Biochemist: How does a small binder grip a site where an exposed strand mixes charged and greasy side chains? The target is a CYTH domain-containing protein from Loigolactobacillus.

Target sequence: MSQTKEIEFKNLLTPAEANRVLAVYPFTHLFKQTNVYYDTKEKRLKKQFLGLRIRLFATSAEQTLKVPLTKSQHSLTEITDTLTLAQAKGLWSAETILTPSQVATKLNALQINPKELLVIGHATTIRRQSQLTAGLLVLDQTIYPDTTSDYELELEVTQSNTSAFHDILVKQNIQKRPVQNKIIRALRHQ

Starting 63-residue minibinder: MESMTIRTKNGRLDVQDYEDGRVYFLFKNKDGTITIKSADAKNMTPEEAIKLFDELLKELGFE

Predicted structure:
Amino acid sequence: MSQTKEIEFKNLLTPAEANRVLAVYPFTHLFKQTNVYYDTKEKRLKKQFLGLRIRLFATSAEQTLKVPLTKSQHSLTEITDTLTLAQAKGLWSAETILTPSQVATKLNALQINPKELLVIGHATTIRRQSQLTAGLLVLDQTIYPDTTSDYELELEVTQSNTSAFHDILVKQNIQKRPVQNKIIRALRHQ
Amino acid sequence: MESMTIRTKNGRLDVQDYEDGRVYFLFKNKDGTITIKSADAKNMTPEEAIKLFDELLKELGFE
Repeated sequence: MSQTKEIEFKNLLTPAEANRVLAVYPFTHLFKQTNVYYDTKEKRLKKQFLGLRIRLFATSAEQTLKVPLTKSQHSLTEITDTLTLAQAKGLWSAETILTPSQVATKLNALQINPKELLVIGHATTIRRQSQLTAGLLVLDQTIYPDTTSDYELELEVTQSNTSAFHDILVKQNIQKRPVQNKIIRALRHQ
Repeated sequence: MESMTIRTKNGRLDVQDYEDGRVYFLFKNKDGTITIKSADAKNMTPEEAIKLFDELLKELGFE
């Protein structure tokens, strides 16, 4: 028996496309999450294709370092430390990460001093979900400090429903668009 | 094809934006090492990507 697979399709939406999707599918408001992104003043993480964030959920948080396995963004390893929400808020305010930690250990191994980190941006996502026969439809609205936002549509499916996302795009007259890295989008809108 | 992600206990595939026309598969081995495989993304469908992902899992000894 093969491993359980989580299969997900994604597409960016215009505001008009997002409004059409909101009007057609029965979404619920599930939760809000905030991502806080870190780098050094010299952009040492960006230069090594690393990503560092603290993510705040409603009652919990985490810090995550994304480490690429190649020189591209096609695959990566994630190193995560669990945080309390109170820790995350304090770390955000102090512009630092939790130390000692797995993330800090990895940063030191990469010769990046955690004390040189600062917050370079943040963004808040409001996630809505609609359970369809074909899978779980997710609409993310991400709101940036410059007050702009973007919309991302996702469908989580089983292997038997891999055509369902395309069908939704066609029915709702949504143009196919590749999804750009979330940290890049956030930094563009601070 | 549409941007797609497959995640399992031991394997991951992200089909988003690739510059070299290739798709990369990442597998976490039991000893903690990482195995990387790649394939030509030209004309690949979601079904073909899933089939190849399953074949690679089996080839590497994962169930």

Structural biologist: The binder lays its first strand along target Glu6 to Lys10, pairing backbones, while its helix covers neighboring side chains. All structures and outcomes here are computed predictions, not measurements.

Biochemist: Take the starting design as the baseline. What about E2D+Y18L? Binder Glu2 lies against target Phe165 and Lys176 and hydrogen-bonds to His166; binder Tyr18 touches target His74.

Structural biologist: The variant is a poorer predicted binder, with no reliable placement. Aspartate may be too short to reach His166, but the lost ring could also matter.

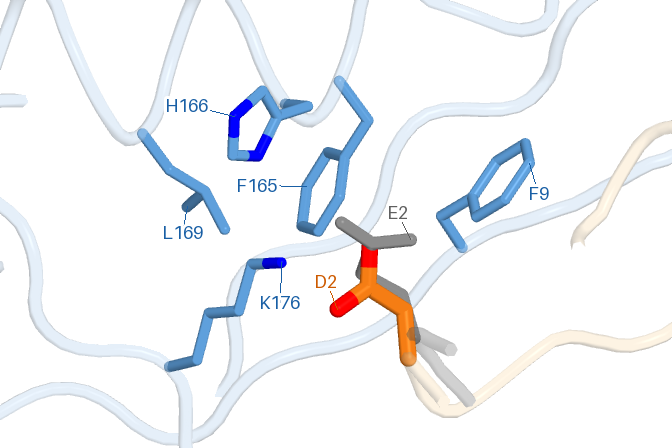
E2D near target Phe165, His166 and Lys176, with the old side chain gray, the new one orange and target residues blue. The close-ups each come from a single predicted structure, whose polar contacts are dashed; a bond that most other predictions lack is treated as absent in the text.

Biochemist: And R7L+K9T+E47Y? Arg7 makes backbone bonds and a salt bridge with target Glu6, Lys9's backbone bonds to target Gln3, and Glu47 hydrogen-bonds to target Thr162.

Structural biologist: It underperforms in silico, and its position is uncertain. Leucine cannot form the salt bridge, a plausible cost, though no replacement is isolated.

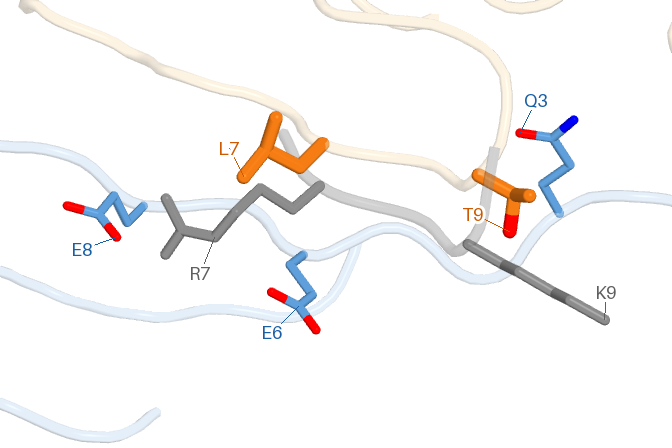
R7L and K9T beside target Gln3, Glu6 and Glu8.

Biochemist: Asp54, on the binder's helix, forms a salt bridge with target Lys5. What does D54F do?

Structural biologist: The calculation strongly disfavors it and finds no convincing complex. Phenylalanine probably leaves the lysine without a countercharge while adding bulk beside it.

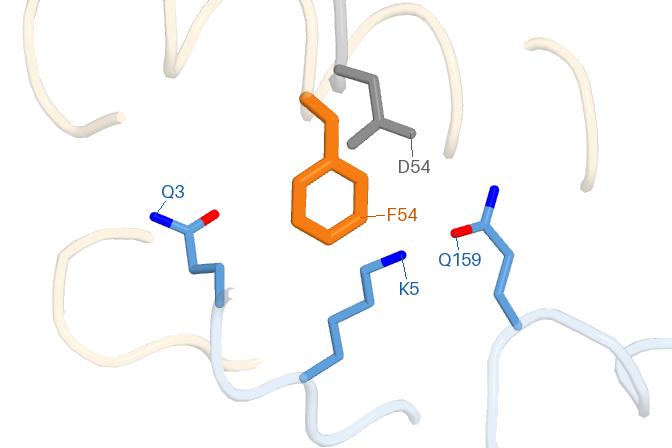
D54F near target Gln3, Lys5 and Gln159.

Biochemist: How does Y18K+E63L fare? Tyr18 rests on target His74, and the terminal Glu63 just grazes target Met1 and Ser2.

Structural biologist: It is less likely to bind, by the model, and has no dependable pose. Both replacements make the binder more positive, but their effects cannot be separated.

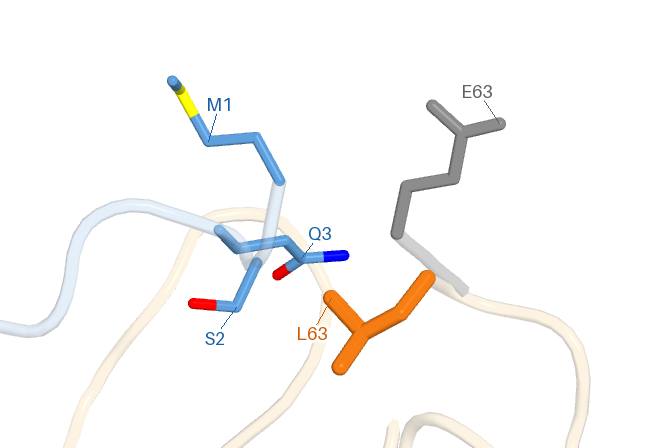
E63L, overlaid on the earlier pose, near target Met1, Ser2 and Gln3.

Biochemist: Consider I36H+P46E. Ile36 contacts target Leu69 and Thr70, and Pro46 sits against target Phe9.

Structural biologist: The predicted effect is negative, with the docking unresolved. Both replacements put polar groups against hydrophobic partners, so either could be responsible.

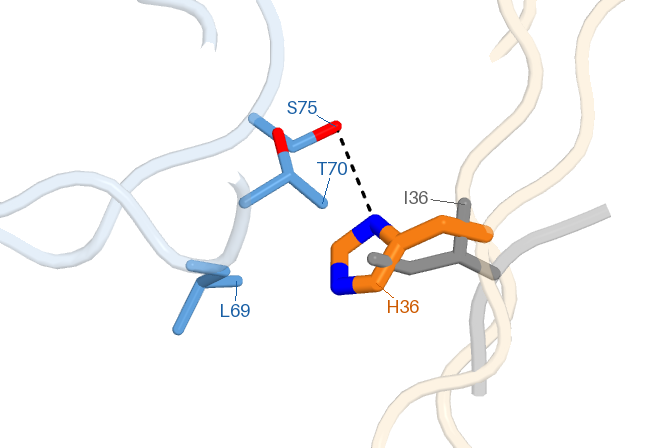
I36H beside target Leu69, Thr70 and Ser75.

Biochemist: What of M4A+E63L? Met4 covers target Ile7 and Phe9; Glu63 only brushes the target's N terminus.

Structural biologist: This is a far poorer predicted binder, lacking a trustworthy pose. The other variant containing E63L suffers less, which suggests, without proving, that alanine leaves a costly gap over the hydrophobic patch.

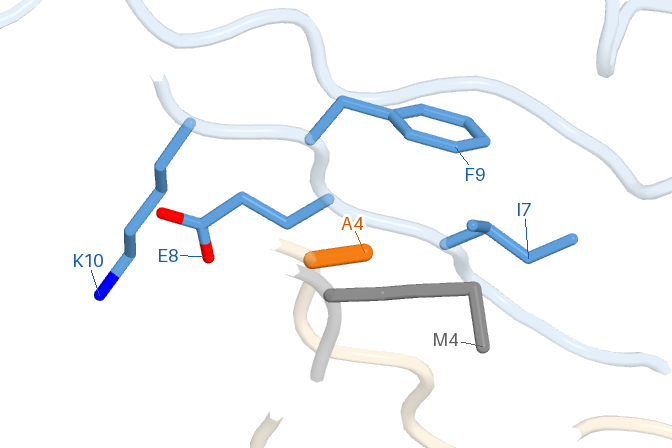
M4A opposite target Ile7, Glu8, Phe9 and Lys10.

Biochemist: Ile6 lies against target Lys5 and Ile7. What happens with I6L?

Structural biologist: Predicted binding is about the same, so the baseline stays. Leucine keeps both partners. Binder Ile50 trades target Ile7 for Lys5, and binder Leu26 and Ile36 leave target Leu69. Either isomer seems to fit.

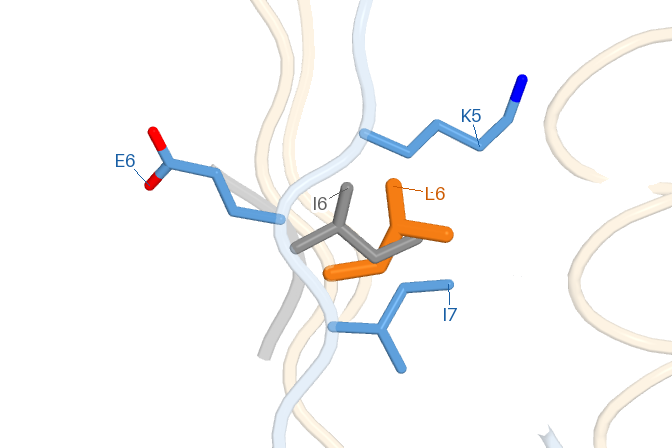
I6L alongside target Lys5, Glu6 and Ile7.

Biochemist: And M1E+E63F? Binder Met1 has no consistent partner, and Glu63 hardly reaches the target.

Structural biologist: The calculation disfavors it and cannot place it confidently. Such sparse starting contacts do not explain the loss.

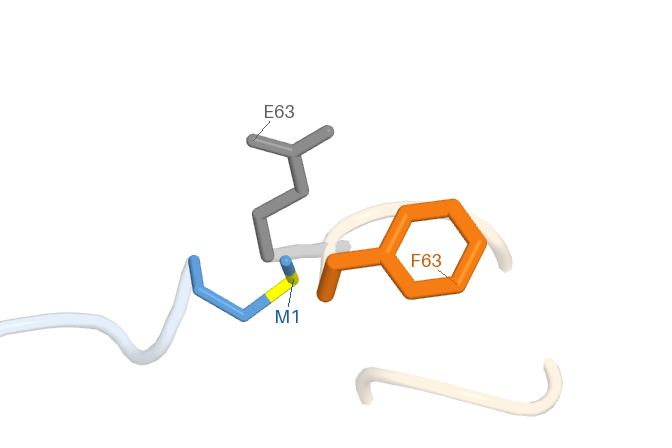
E63F near target Met1.

Biochemist: Leu26, on the binder's third strand, contacts target Leu69 and Ser75. What does L26E bring?

Structural biologist: It outperforms in silico and becomes the baseline. Glutamate only skims those residues, while binder Asp17 gains contact with target Pro178. Loosening one contact may let the binder settle better elsewhere.

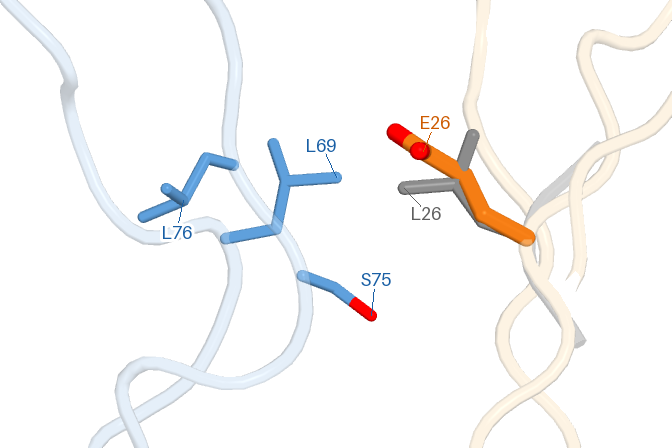
L26E near target Leu69, Ser75 and Leu76.

Biochemist: On that baseline, what about Q16E+D17M+L56K? Gln16 grazes target Val179, Asp17 rests on target Pro178, and Leu56 has no regular partner.

Structural biologist: The prediction is essentially unchanged, and the variant is set aside. Met17 keeps Pro178; Glu16 and Lys56 make no lasting contact. Small gains, such as binder Glu2 reaching target Leu169, may offset binder Asn10 losing target Gln3.

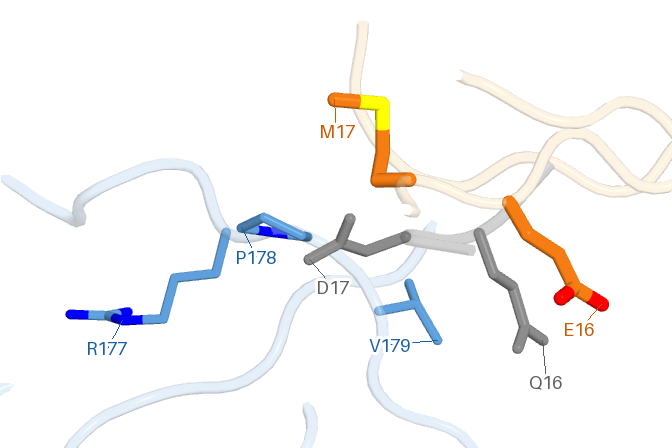
D17M and Q16E near target Arg177, Pro178 and Val179, with the old binder overlaid on the new pose.

Biochemist: How about S3N+F62L? Ser3 pairs backbones with target Lys10, touches Lys10 and Val179, and bonds to Val179's backbone. Phe62's backbone bonds to target Gln3.

Structural biologist: This is a better predicted binder, and both replacements carry forward. Asn3 keeps the pairing and hydrogen-bonds to the backbones of target Lys10 and Arg177, while Leu62 retains its bond. Binder Arg7 adds a salt bridge to target Glu8. The amide may help by linking two target segments, though it is not isolated.

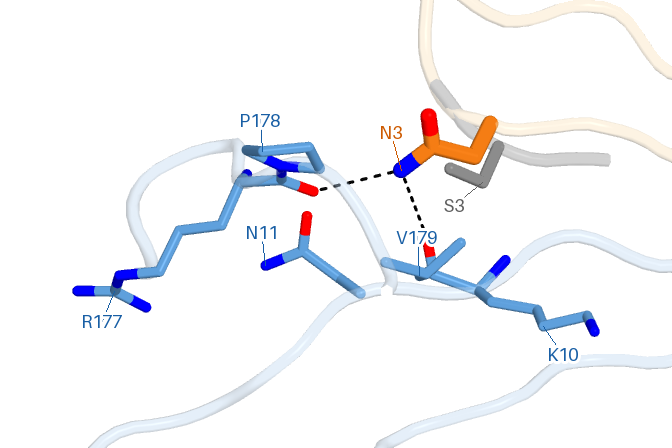
S3N among target Lys10, Asn11, Arg177, Pro178 and Val179.

Biochemist: Lys9 bonds to target Gln3 through its backbone. What does K9E do?

Structural biologist: The predicted effect is neutral, leaving the baseline in place. Glu9 keeps that bond and leans on Gln3. A backbone interaction presumably cares little about side-chain charge.

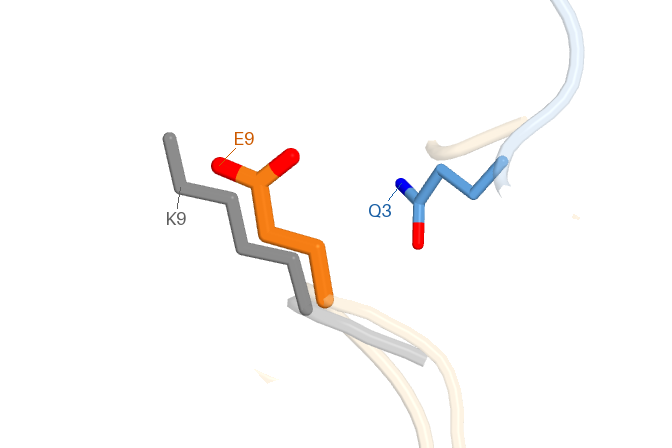
K9E beside target Gln3.

Biochemist: And Y18K+D31N? Tyr18 still touches target His74, while Asp31 has no stable contact.

Structural biologist: The calculation favors it, making it the baseline. The pose shifts: Lys18 lies against target Val179, Asn31's backbone bonds to target Ser75, and binder Asp17 pairs backbones with Val179. Binder residues 8 to 10 lose hydrogen bonds to target Gln3. The new pairing may outweigh that loss. Since Y18K also appears in a disfavored variant, context seems to matter.

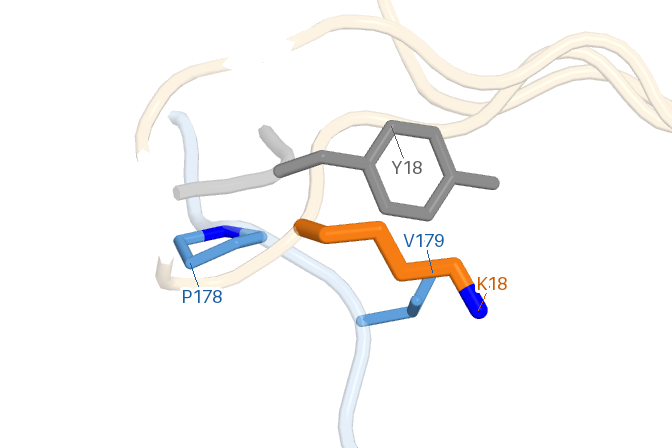
Y18K near target Pro178 and Val179, with the old binder overlaid on the new pose.

Biochemist: What about D17Y+P46A+D54E? Besides that pairing, Asp17 salt-bridges target Lys176 and touches Pro178. Pro46 contacts target Phe9 and Thr162, and Asp54 salt-bridges target Lys5.

Structural biologist: It underperforms badly in silico. Yet most contacts survive, including the bridge from Glu54. Tyr17 touches Lys176 without a salt bridge, and binder Glu47 loses its bond to Thr162. Altered helix seating or tyrosine's bulk might contribute, but the contacts hardly explain so large a drop.

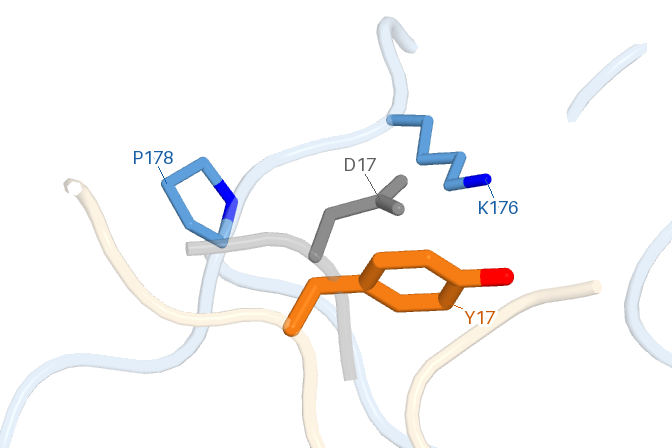
D17Y beside target Lys176 and Pro178.

Biochemist: Consider M1F+E2R+R7Q. Met1's backbone bonds to target Lys176. Glu2 contacts target Phe165, His166 and Leu169, hydrogen-bonding to the histidine. Arg7 pairs with target Glu6 and salt-bridges both Glu6 and Glu8.

Structural biologist: It is much less likely to bind, by the model. The binder adopts a different pose in which none of the new residues holds a contact. Reversing one charge and removing another probably unseats the strand, though the blame cannot be divided.

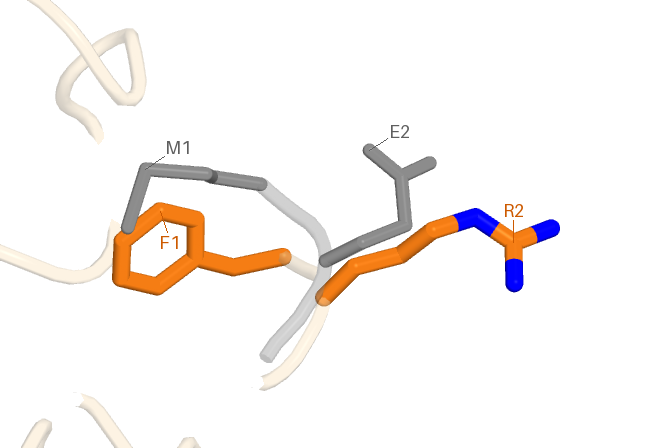
E2R and M1F, with the old binder overlaid on the new pose and no target residue near enough to draw.

Biochemist: And K9E+D17L+T33V? Lys9 touches target Gln3, Asp17 engages target Lys176, Pro178 and Val179, and Thr33 has no persistent partner.

Structural biologist: The predicted effect is positive, and this becomes the baseline. Glu9 hydrogen-bonds to Gln3, and Val33 stays clear of the target. Leu17 gives up the salt bridge but keeps the Val179 pairing and lies against Lys176 and Pro178. Leucine may suit the proline ring and the lysine's hydrocarbon stem. K9E alone is neutral on an earlier baseline, but that cannot settle the credit here.

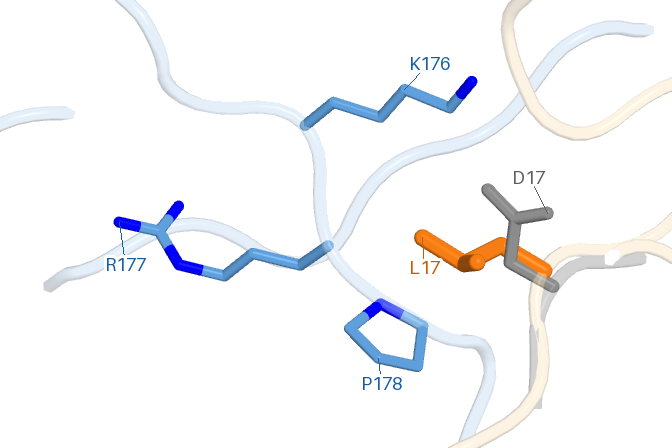
D17L against target Lys176, Arg177 and Pro178.

Biochemist: Ile50, on the helix, contacts target Lys5, Ile7 and Gln159. What does I50E do?

Structural biologist: The calculation disfavors it heavily. Glu50 holds no steady contact with the target. Despite the nearby lysine, this spot probably needs a hydrophobic group, and burying a carboxylate against Ile7 would be costly.

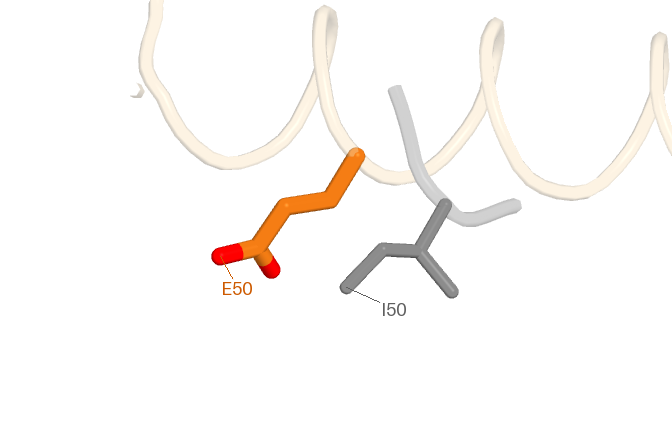
I50E, with the old binder overlaid on the new pose and no target residue within drawing range.

Biochemist: Which design comes out best overall?

Structural biologist: The one combining S3N+K9E+D17L+Y18K+L26E+D31N+T33V+F62L. It is a far better predicted binder than the start, with a confidently modelled interface.

Final sequence: MENMTIRTENGRLDVQLKEDGRVYFEFKNKNGVITIKSADAKNMTPEEAIKLFDELLKELGLE

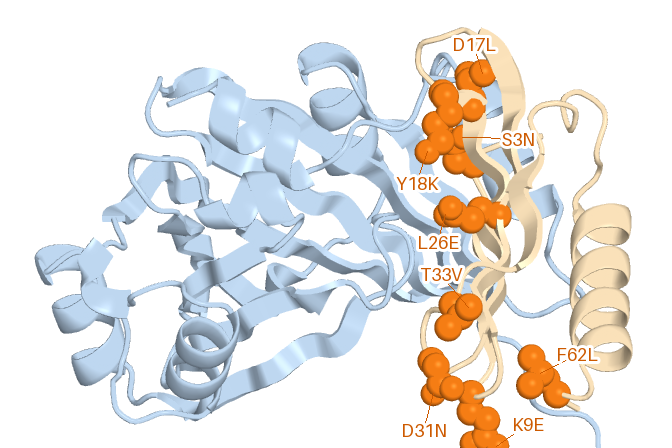
The whole final complex, with the target pale blue, the binder pale orange and side chains that differ from the start as orange spheres.

Biochemist: So what does this target want from a binder?

Structural biologist: The predictions favor backbone pairing, from binder positions 3, 5 and 7 to target Lys10, Glu8 and Glu6, and from position 17 to target Val179. Around that they favor hydrophobic cover, with binder Met4 and Pro46 on target Phe9 and binder Ile50 on target Ile7. They also favor matched polar partners: binder Asp54 with target Lys5, binder Arg7 with target Glu6 and Glu8, and binder Glu2 with target His166. Binder Asn3 and Leu17 appear to suit the target loop from Lys176 to Val179, while positions 6 and 9 tolerate some change.

The clearest things to avoid are an acid at binder position 50 and an aromatic ring in place of Asp54. Shrinking Met4 or replacing Glu2 or Arg7 also looks unfavorable, though that evidence comes only from combined replacements.